Side-chain swaps in a nanobody against SdhE

The nanobody covered a largely basic surface of the FAD assembly factor SdhE from Betaproteobacteria, where arginines flank a tryptophan on the first helix and the loop that follows it. No assay was performed, so every structure and binding effect described here is a model's prediction.

Target sequence: MLSDVDLSRLRWRCRRGFLENDLVLERLLSARGNQFTDDEHTQLKTLLELDDNALWDIIAGRTNEFPADTRPMVQTLRDTLTKH

Starting nanobody: QVQLVESGGGLVQAGGSLRLSCAASGRTISTYAMGWFRQAPGKEREIVGAIMWDGGNPYYADSVRGRVTISRDYAQNTVYLQMNSLKPEDTAVYYCAARRRRYGADPEDSELYDYWGQGTQVTVSS

Residues are numbered sequentially along each chain, without an antibody numbering scheme. Target residues are labelled as such, and all others belong to the nanobody. At the start, Ala33, Ala50, Met52, Tyr59, Arg99 and Pro107 surrounded target Trp12, while Asp54, Asp106 and Glu108 paired with target Arg15, Arg13 and Arg9, respectively. A script chose the swaps, making each mutant from the best design so far, the incumbent, and comparing it with that design.

Pro58→Gln with Tyr59→Leu, both in CDR2, ranked lower than the start. The Pro58 backbone had hydrogen-bonded to target Ser8, while Tyr59 lay against target Val5, Ser8, Arg9 and Trp12 and hydrogen-bonded to that arginine. Leucine offers neither a ring nor a hydroxyl, but the mutant could not be placed confidently, and either swap could have been responsible.

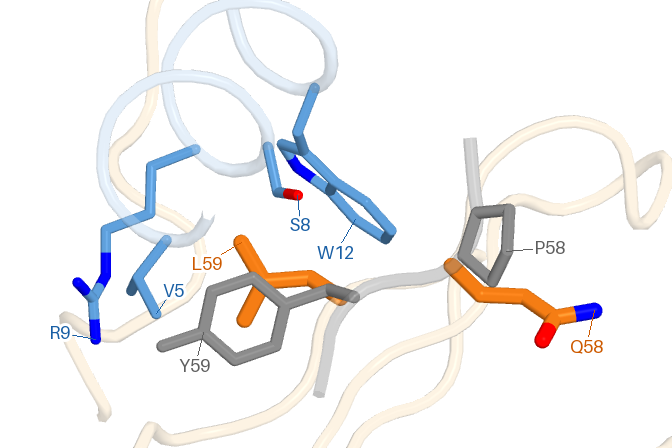
Tyr59→Leu and Pro58→Gln beside target Val5, Ser8, Arg9 and Trp12, with old side chains gray, new ones orange and target residues blue. Dashes in these pictures mark polar contacts in a single prediction; the text follows the consensus of the predictions, so the two can differ.

The combination of Met52→Arg in CDR2 with Ala105→Pro and Asp109→Glu in CDR3 was computed to be unfavorable. Met52 had rested on target Trp12 and Arg15, Ala105 had grazed target Trp12 and Arg13, and Asp109 had no lasting contact. No reliable pose emerged. Added positive charge or a stiffer CDR3 might explain the result.

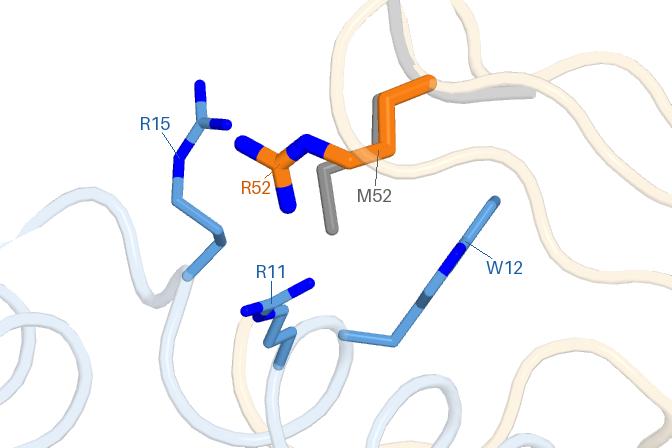
Met52→Arg laid onto the earlier pose, near target Arg11, Trp12 and Arg15.

A mutant carrying Trp53→Glu and Pro107→Tyr ranked lower, and its placement was uncertain. Trp53 had leaned on target Arg15, and Pro107 had fitted against target Arg9 and Trp12. Tyrosine is much bulkier than proline and releases its backbone restraint, though this pair could not show which swap mattered.

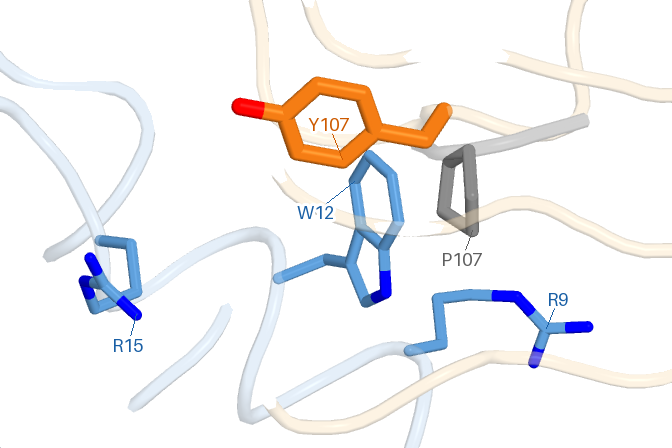
Pro107→Tyr laid onto the earlier pose, near target Arg9, Trp12 and Arg15.

Tyr59→Ser alone was computed to be unfavorable and gave no dependable pose. Serine keeps a hydroxyl but lacks the reach and broad face with which tyrosine had spanned the target helix from Val5 to Trp12. Together with the leucine mutant, this suggested that the aromatic ring mattered.

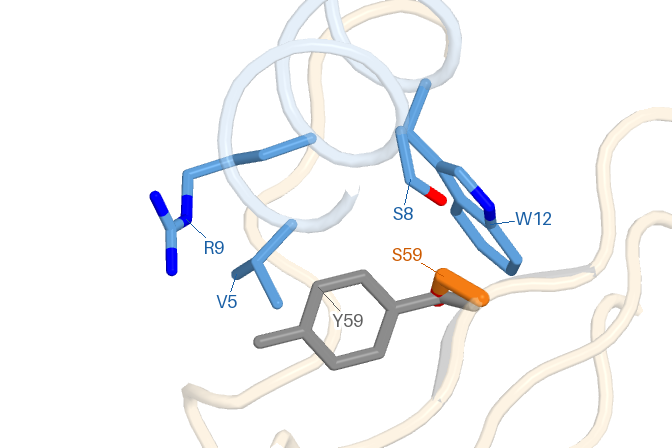
Tyr59→Ser laid onto the earlier pose, beside target Val5, Ser8, Arg9 and Trp12.

Met52→Asn, Trp53→Ser and Ala105→Gly together ranked far higher, and all were carried into a new incumbent. Asn52 kept methionine's packing on target Trp12 and Arg15, and its amide added a hydrogen bond to the target Trp12 backbone. Ser53 gave up the contact with target Arg15, against which Asp54 and Asn57 now packed. The Gly105 backbone hydrogen-bonded to target Glu49.

Meanwhile, Asn57 traded its bond to target Trp12 for one to the target Arg11 backbone, Pro58 lost its bond to target Ser8, and Tyr59 left target Val5. Smaller side chains may have let the loops settle differently, but no single swap could be credited.

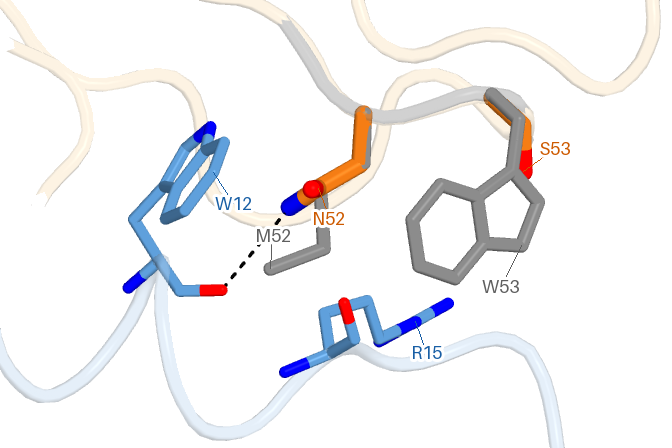
Met52→Asn and Trp53→Ser near target Trp12 and Arg15, with the old binder laid onto the new pose.

Ile51→Met, Arg102→Gly and Glu108→Leu were jointly computed to be strongly unfavorable. Ile51 had only brushed target Trp12, but Arg102 had hydrogen-bonded to the target Arg16 backbone, and Glu108 had formed a salt bridge with target Arg9. The mutant's pose was unresolved. Losing those polar side chains was a plausible cause, since glycine and leucine cannot substitute for them.

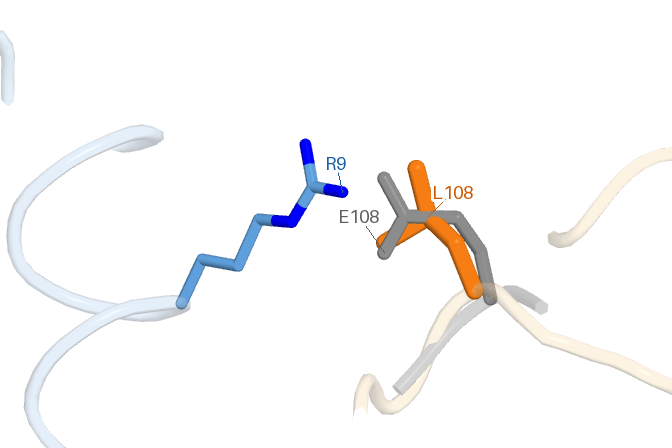
Glu108→Leu beside target Arg9.

The mutant with Asn52→Glu, Arg101→Pro and Leu112→Pro ranked far lower, without a trustworthy pose. Unlike asparagine, a charged glutamate side chain cannot donate a hydrogen bond to the target Trp12 backbone. Arg101 and Leu112 had made no persistent target contact, but prolines there could also have distorted CDR3.

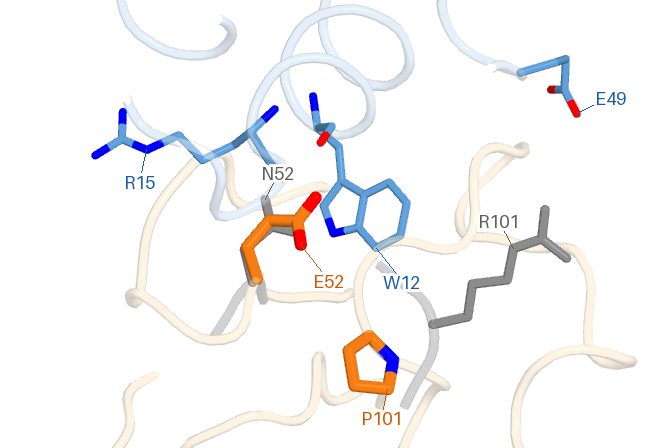
Asn52→Glu and Arg101→Pro laid onto the earlier pose, with target Trp12, Arg15 and Glu49.

Arg99→Gln, near the base of CDR3, ranked lower. Arginine had packed against target Trp12, whereas the shorter glutamine scarcely reached it, and the bond from Gly105 to target Glu49 disappeared. A long cationic side chain suits an indole ring, and here it may also have helped position the loop.

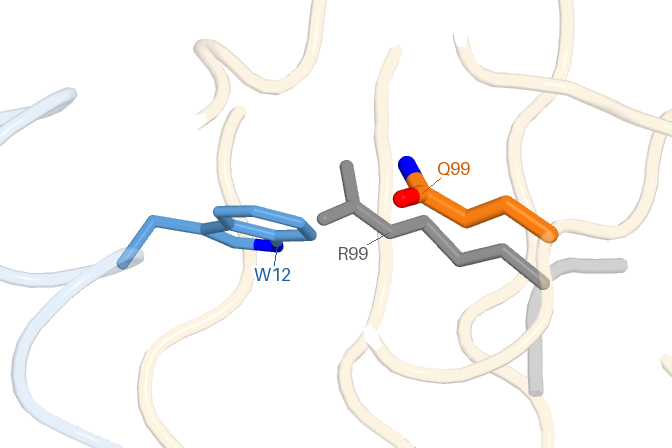
Arg99→Gln beside target Trp12.

Pairing Asn52→Arg with Gly105→Pro was computed to be strongly unfavorable, and the model found no convincing arrangement. Both residues had hydrogen-bonded to the target, Asn52 at Trp12 and Gly105 at Glu49. Proline lacks a backbone NH and restricts the chain, while arginine needs more room than asparagine, so either could have upset the fit.

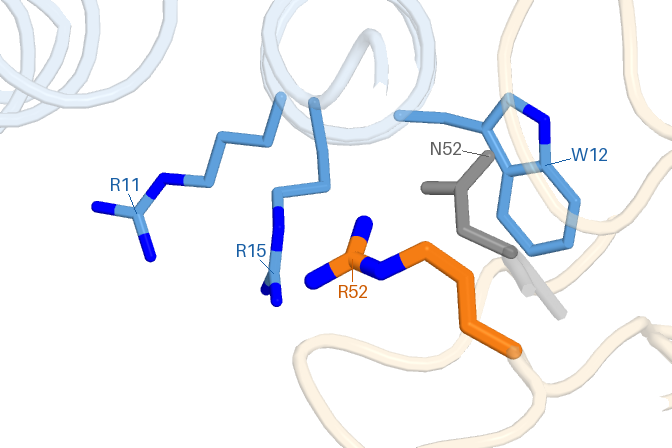
Asn52→Arg near target Arg11, Trp12 and Arg15.

With Pro58→Leu alone, the design ranked far lower and had no secure pose. Pro58 had been making only glancing contact with target Ser8, so the contacts did not explain the result. Its ring may have held CDR2 in shape between Asn57 and Tyr59.

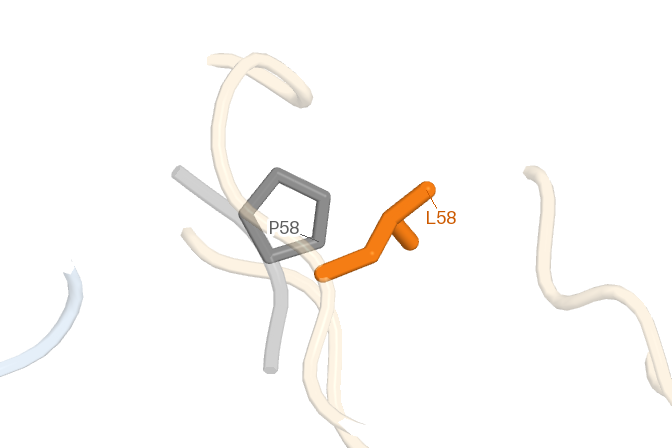
Pro58→Leu, with no target residue close enough to be drawn.

Asn52→Arg with Asp106→Gly was computed to be favorable, and this mutant became the incumbent. Arg52 still packed on target Trp12 and Arg15, but its hydrogen bond went to the backbone of target Arg15. Gly106 gave up aspartate's packing on target Arg9 and its salt bridge with target Arg13, only skimming the surface.

In exchange, the Gly105 backbone bonded to target Arg13, Tyr59 regained its hydrogen bond to target Arg9, and Arg102 formed a salt bridge with target Asp52. Adjacent glycines may have let CDR3 lie more snugly. Arginine at 52, present in earlier lower-ranked mutants, evidently could be accommodated in this setting.

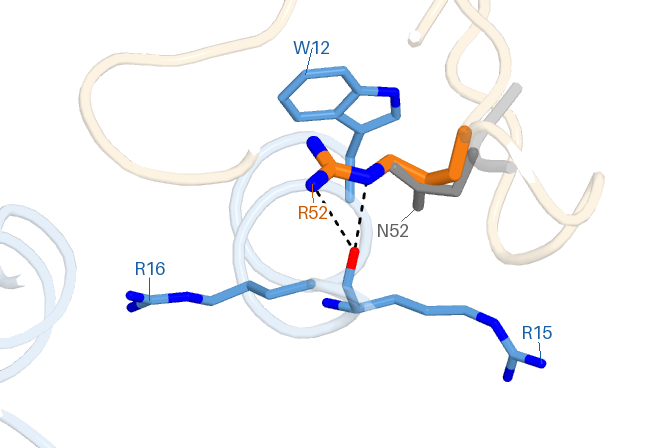
Asn52→Arg near target Trp12, Arg15 and Arg16.

Gly105→Arg plus Pro107→Val ranked far lower, and the complex could not be modelled with confidence. Gly105 had bonded through its backbone to target Arg13 and Glu49, and Pro107 had sat against target Arg9 and Trp12. A long side chain could have crowded this close approach, or the loss of proline could have loosened the loop.

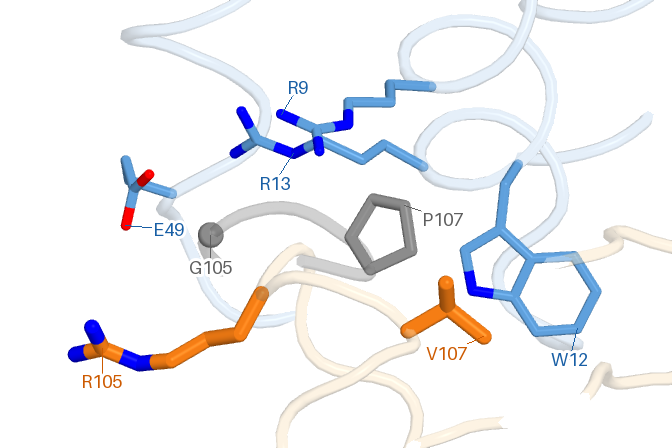
Gly105→Arg and Pro107→Val among target Arg9, Trp12, Arg13 and Glu49.

The reversal Gly106→Asp was computed to be strongly unfavorable and left the pose in doubt. Glycine had hardly touched target Trp12 and Arg13, and aspartate had once formed a salt bridge here. This single swap showed that, with Arg52 present, the model depended on Gly106, probably for its small size or backbone freedom.

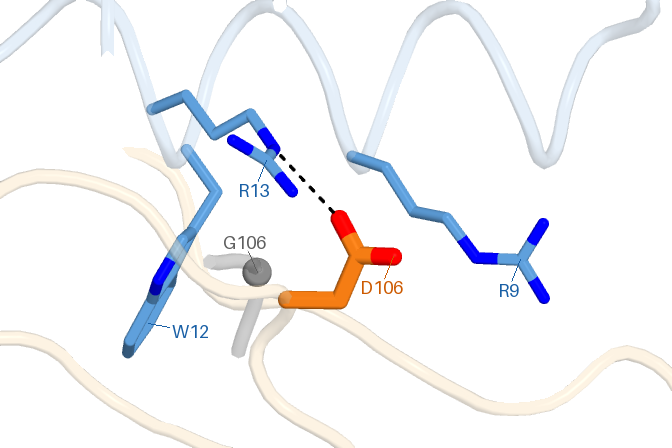
Gly106→Asp near target Arg9, Trp12 and Arg13.

Lengthening a CDR3 acid through Asp109→Glu produced a mutant that ranked lower. Neither side chain held a steady target contact, and Arg52 even gained a hydrogen bond to the target Trp12 backbone. The contacts left this outcome unexplained.

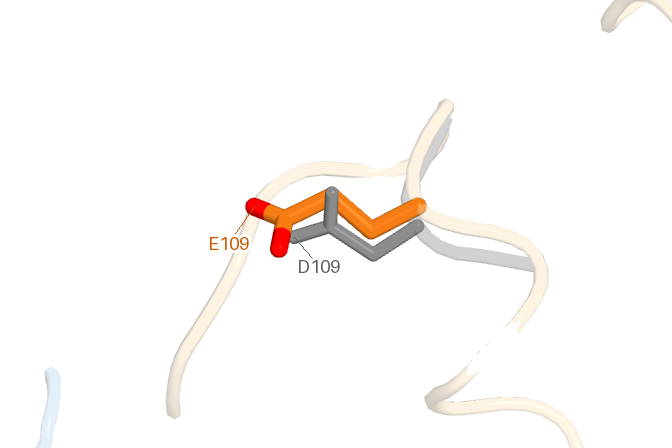
Asp109→Glu, with no target residue close enough to be drawn.

Gly104→Tyr was computed to be strongly unfavorable, with no credible placement. Gly104 had made a backbone-to-backbone hydrogen bond with target Leu48. Such a bond brings the chains close together, and a tyrosine probably could not fit or adopt the same backbone angles.

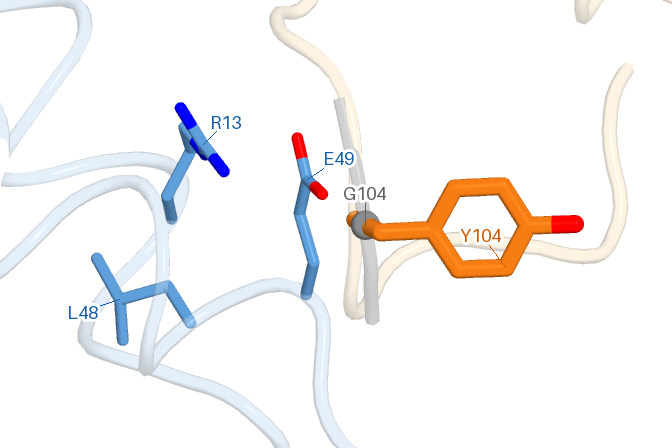
Gly104→Tyr near target Arg13, Leu48 and Glu49.

Tyr113→Leu, late in CDR3, ranked far lower and yielded no firm pose. The tyrosine had only just reached target Trp12, so direct contact seemed too slight to account for this. Its ring may instead have supported the fold of the loop.

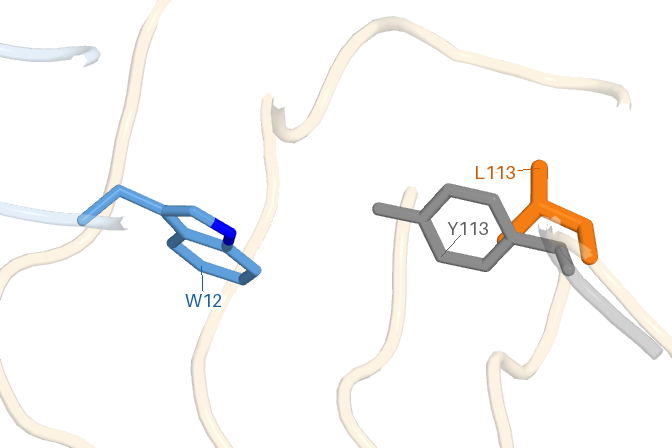
Tyr113→Leu near target Trp12.

Ser53→Glu ranked higher and was kept in the incumbent. Neither residue contacted the target steadily. Elsewhere, Arg52 added a hydrogen bond to the target Trp12 backbone, while Arg102 lost its salt bridge with target Asp52 and Tyr103 came away from target Arg16. The contacts gave no clear explanation, although an acid may suit the basic surface at a distance. The result also suggested that Pro107→Tyr had been the problem in the earlier Glu53 mutant, though the background differed.

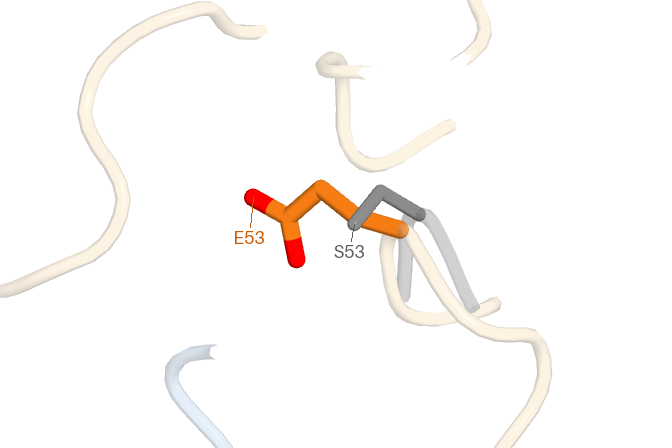
Ser53→Glu, with no target residue close enough to be drawn.

Together, Arg52→Asp, Arg99→Asp and Gly106→Ser were computed to be strongly unfavorable, and no clear pose resulted. Both arginines had packed on target Trp12, and Arg52 had bonded to the backbone of target Trp12 and Arg15. Short acids are poorly suited to either job, however basic the target. Serine also added bulk where Gly106 had skimmed target Trp12 and Arg13, so the causes could not be separated.

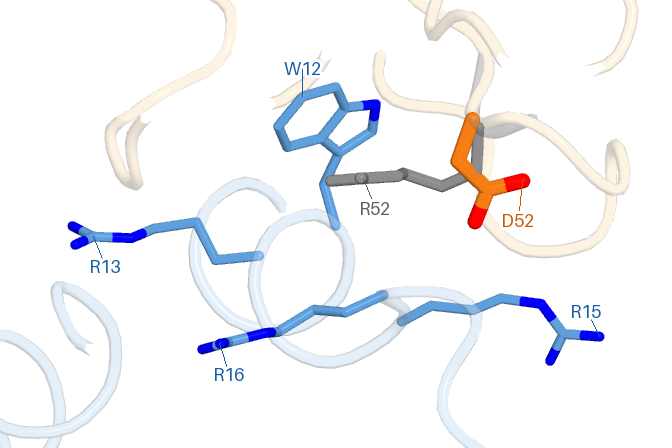
Arg52→Asp laid onto the earlier pose, near target Trp12, Arg13, Arg15 and Arg16.

Asp54→Ser ranked far lower. Aspartate had packed and formed a salt bridge with target Arg15, whereas serine made no lasting contact. Arg52 also stopped packing on that arginine, and Asn57 lost its packing and hydrogen bond at target Arg11, although Tyr103 returned to target Arg16. The charge pair appeared to anchor this stretch of CDR2.

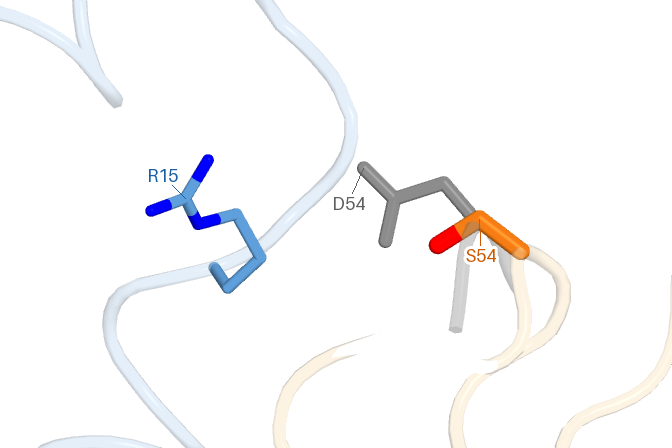
Asp54→Ser beside target Arg15.

The best design overall carried Met52→Arg, Trp53→Glu, Ala105→Gly and Asp106→Gly relative to the start. It ranked far higher than the starting nanobody, and its interface was predicted with confidence.

Final nanobody: QVQLVESGGGLVQAGGSLRLSCAASGRTISTYAMGWFRQAPGKEREIVGAIREDGGNPYYADSVRGRVTISRDYAQNTVYLQMNSLKPEDTAVYYCAARRRRYGGGPEDSELYDYWGQGTQVTVSS

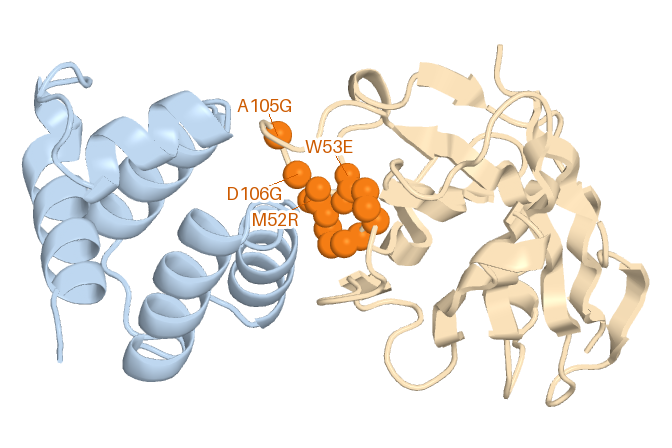
The whole final complex, with the target pale blue, the binder pale orange and side chains that differ from the start as orange spheres.

On this target, the predictions favored enclosing target Trp12 with small Ala33 and Ala50, aromatic Tyr59, compact Pro107 and long, cationic Arg99. Position 52 did best with a side chain that could both pack and donate hydrogen bonds to the target backbone, meaning asparagine or, alongside Gly106, arginine. Acids were favored at 54, facing target Arg15, and at 53, just off the interface. Glu108 paired with target Arg9, though its contribution was never isolated.

In CDR3, the predictions favored glycines at 104 to 106, where the backbone met target Arg13, Leu48 and Glu49, next to Tyr103 lying on target Glu49, Leu50 and Asp51. They argued against bulk in that glycine stretch, against shortening Tyr59 or Arg99, and against removing the charge of Asp54. Mutants with acids at 52 or 99, or new prolines in CDR3, also ranked lower, always in combination with other swaps. Pro58, Asp109 and Tyr113 were best left alone despite making little or no contact with the target.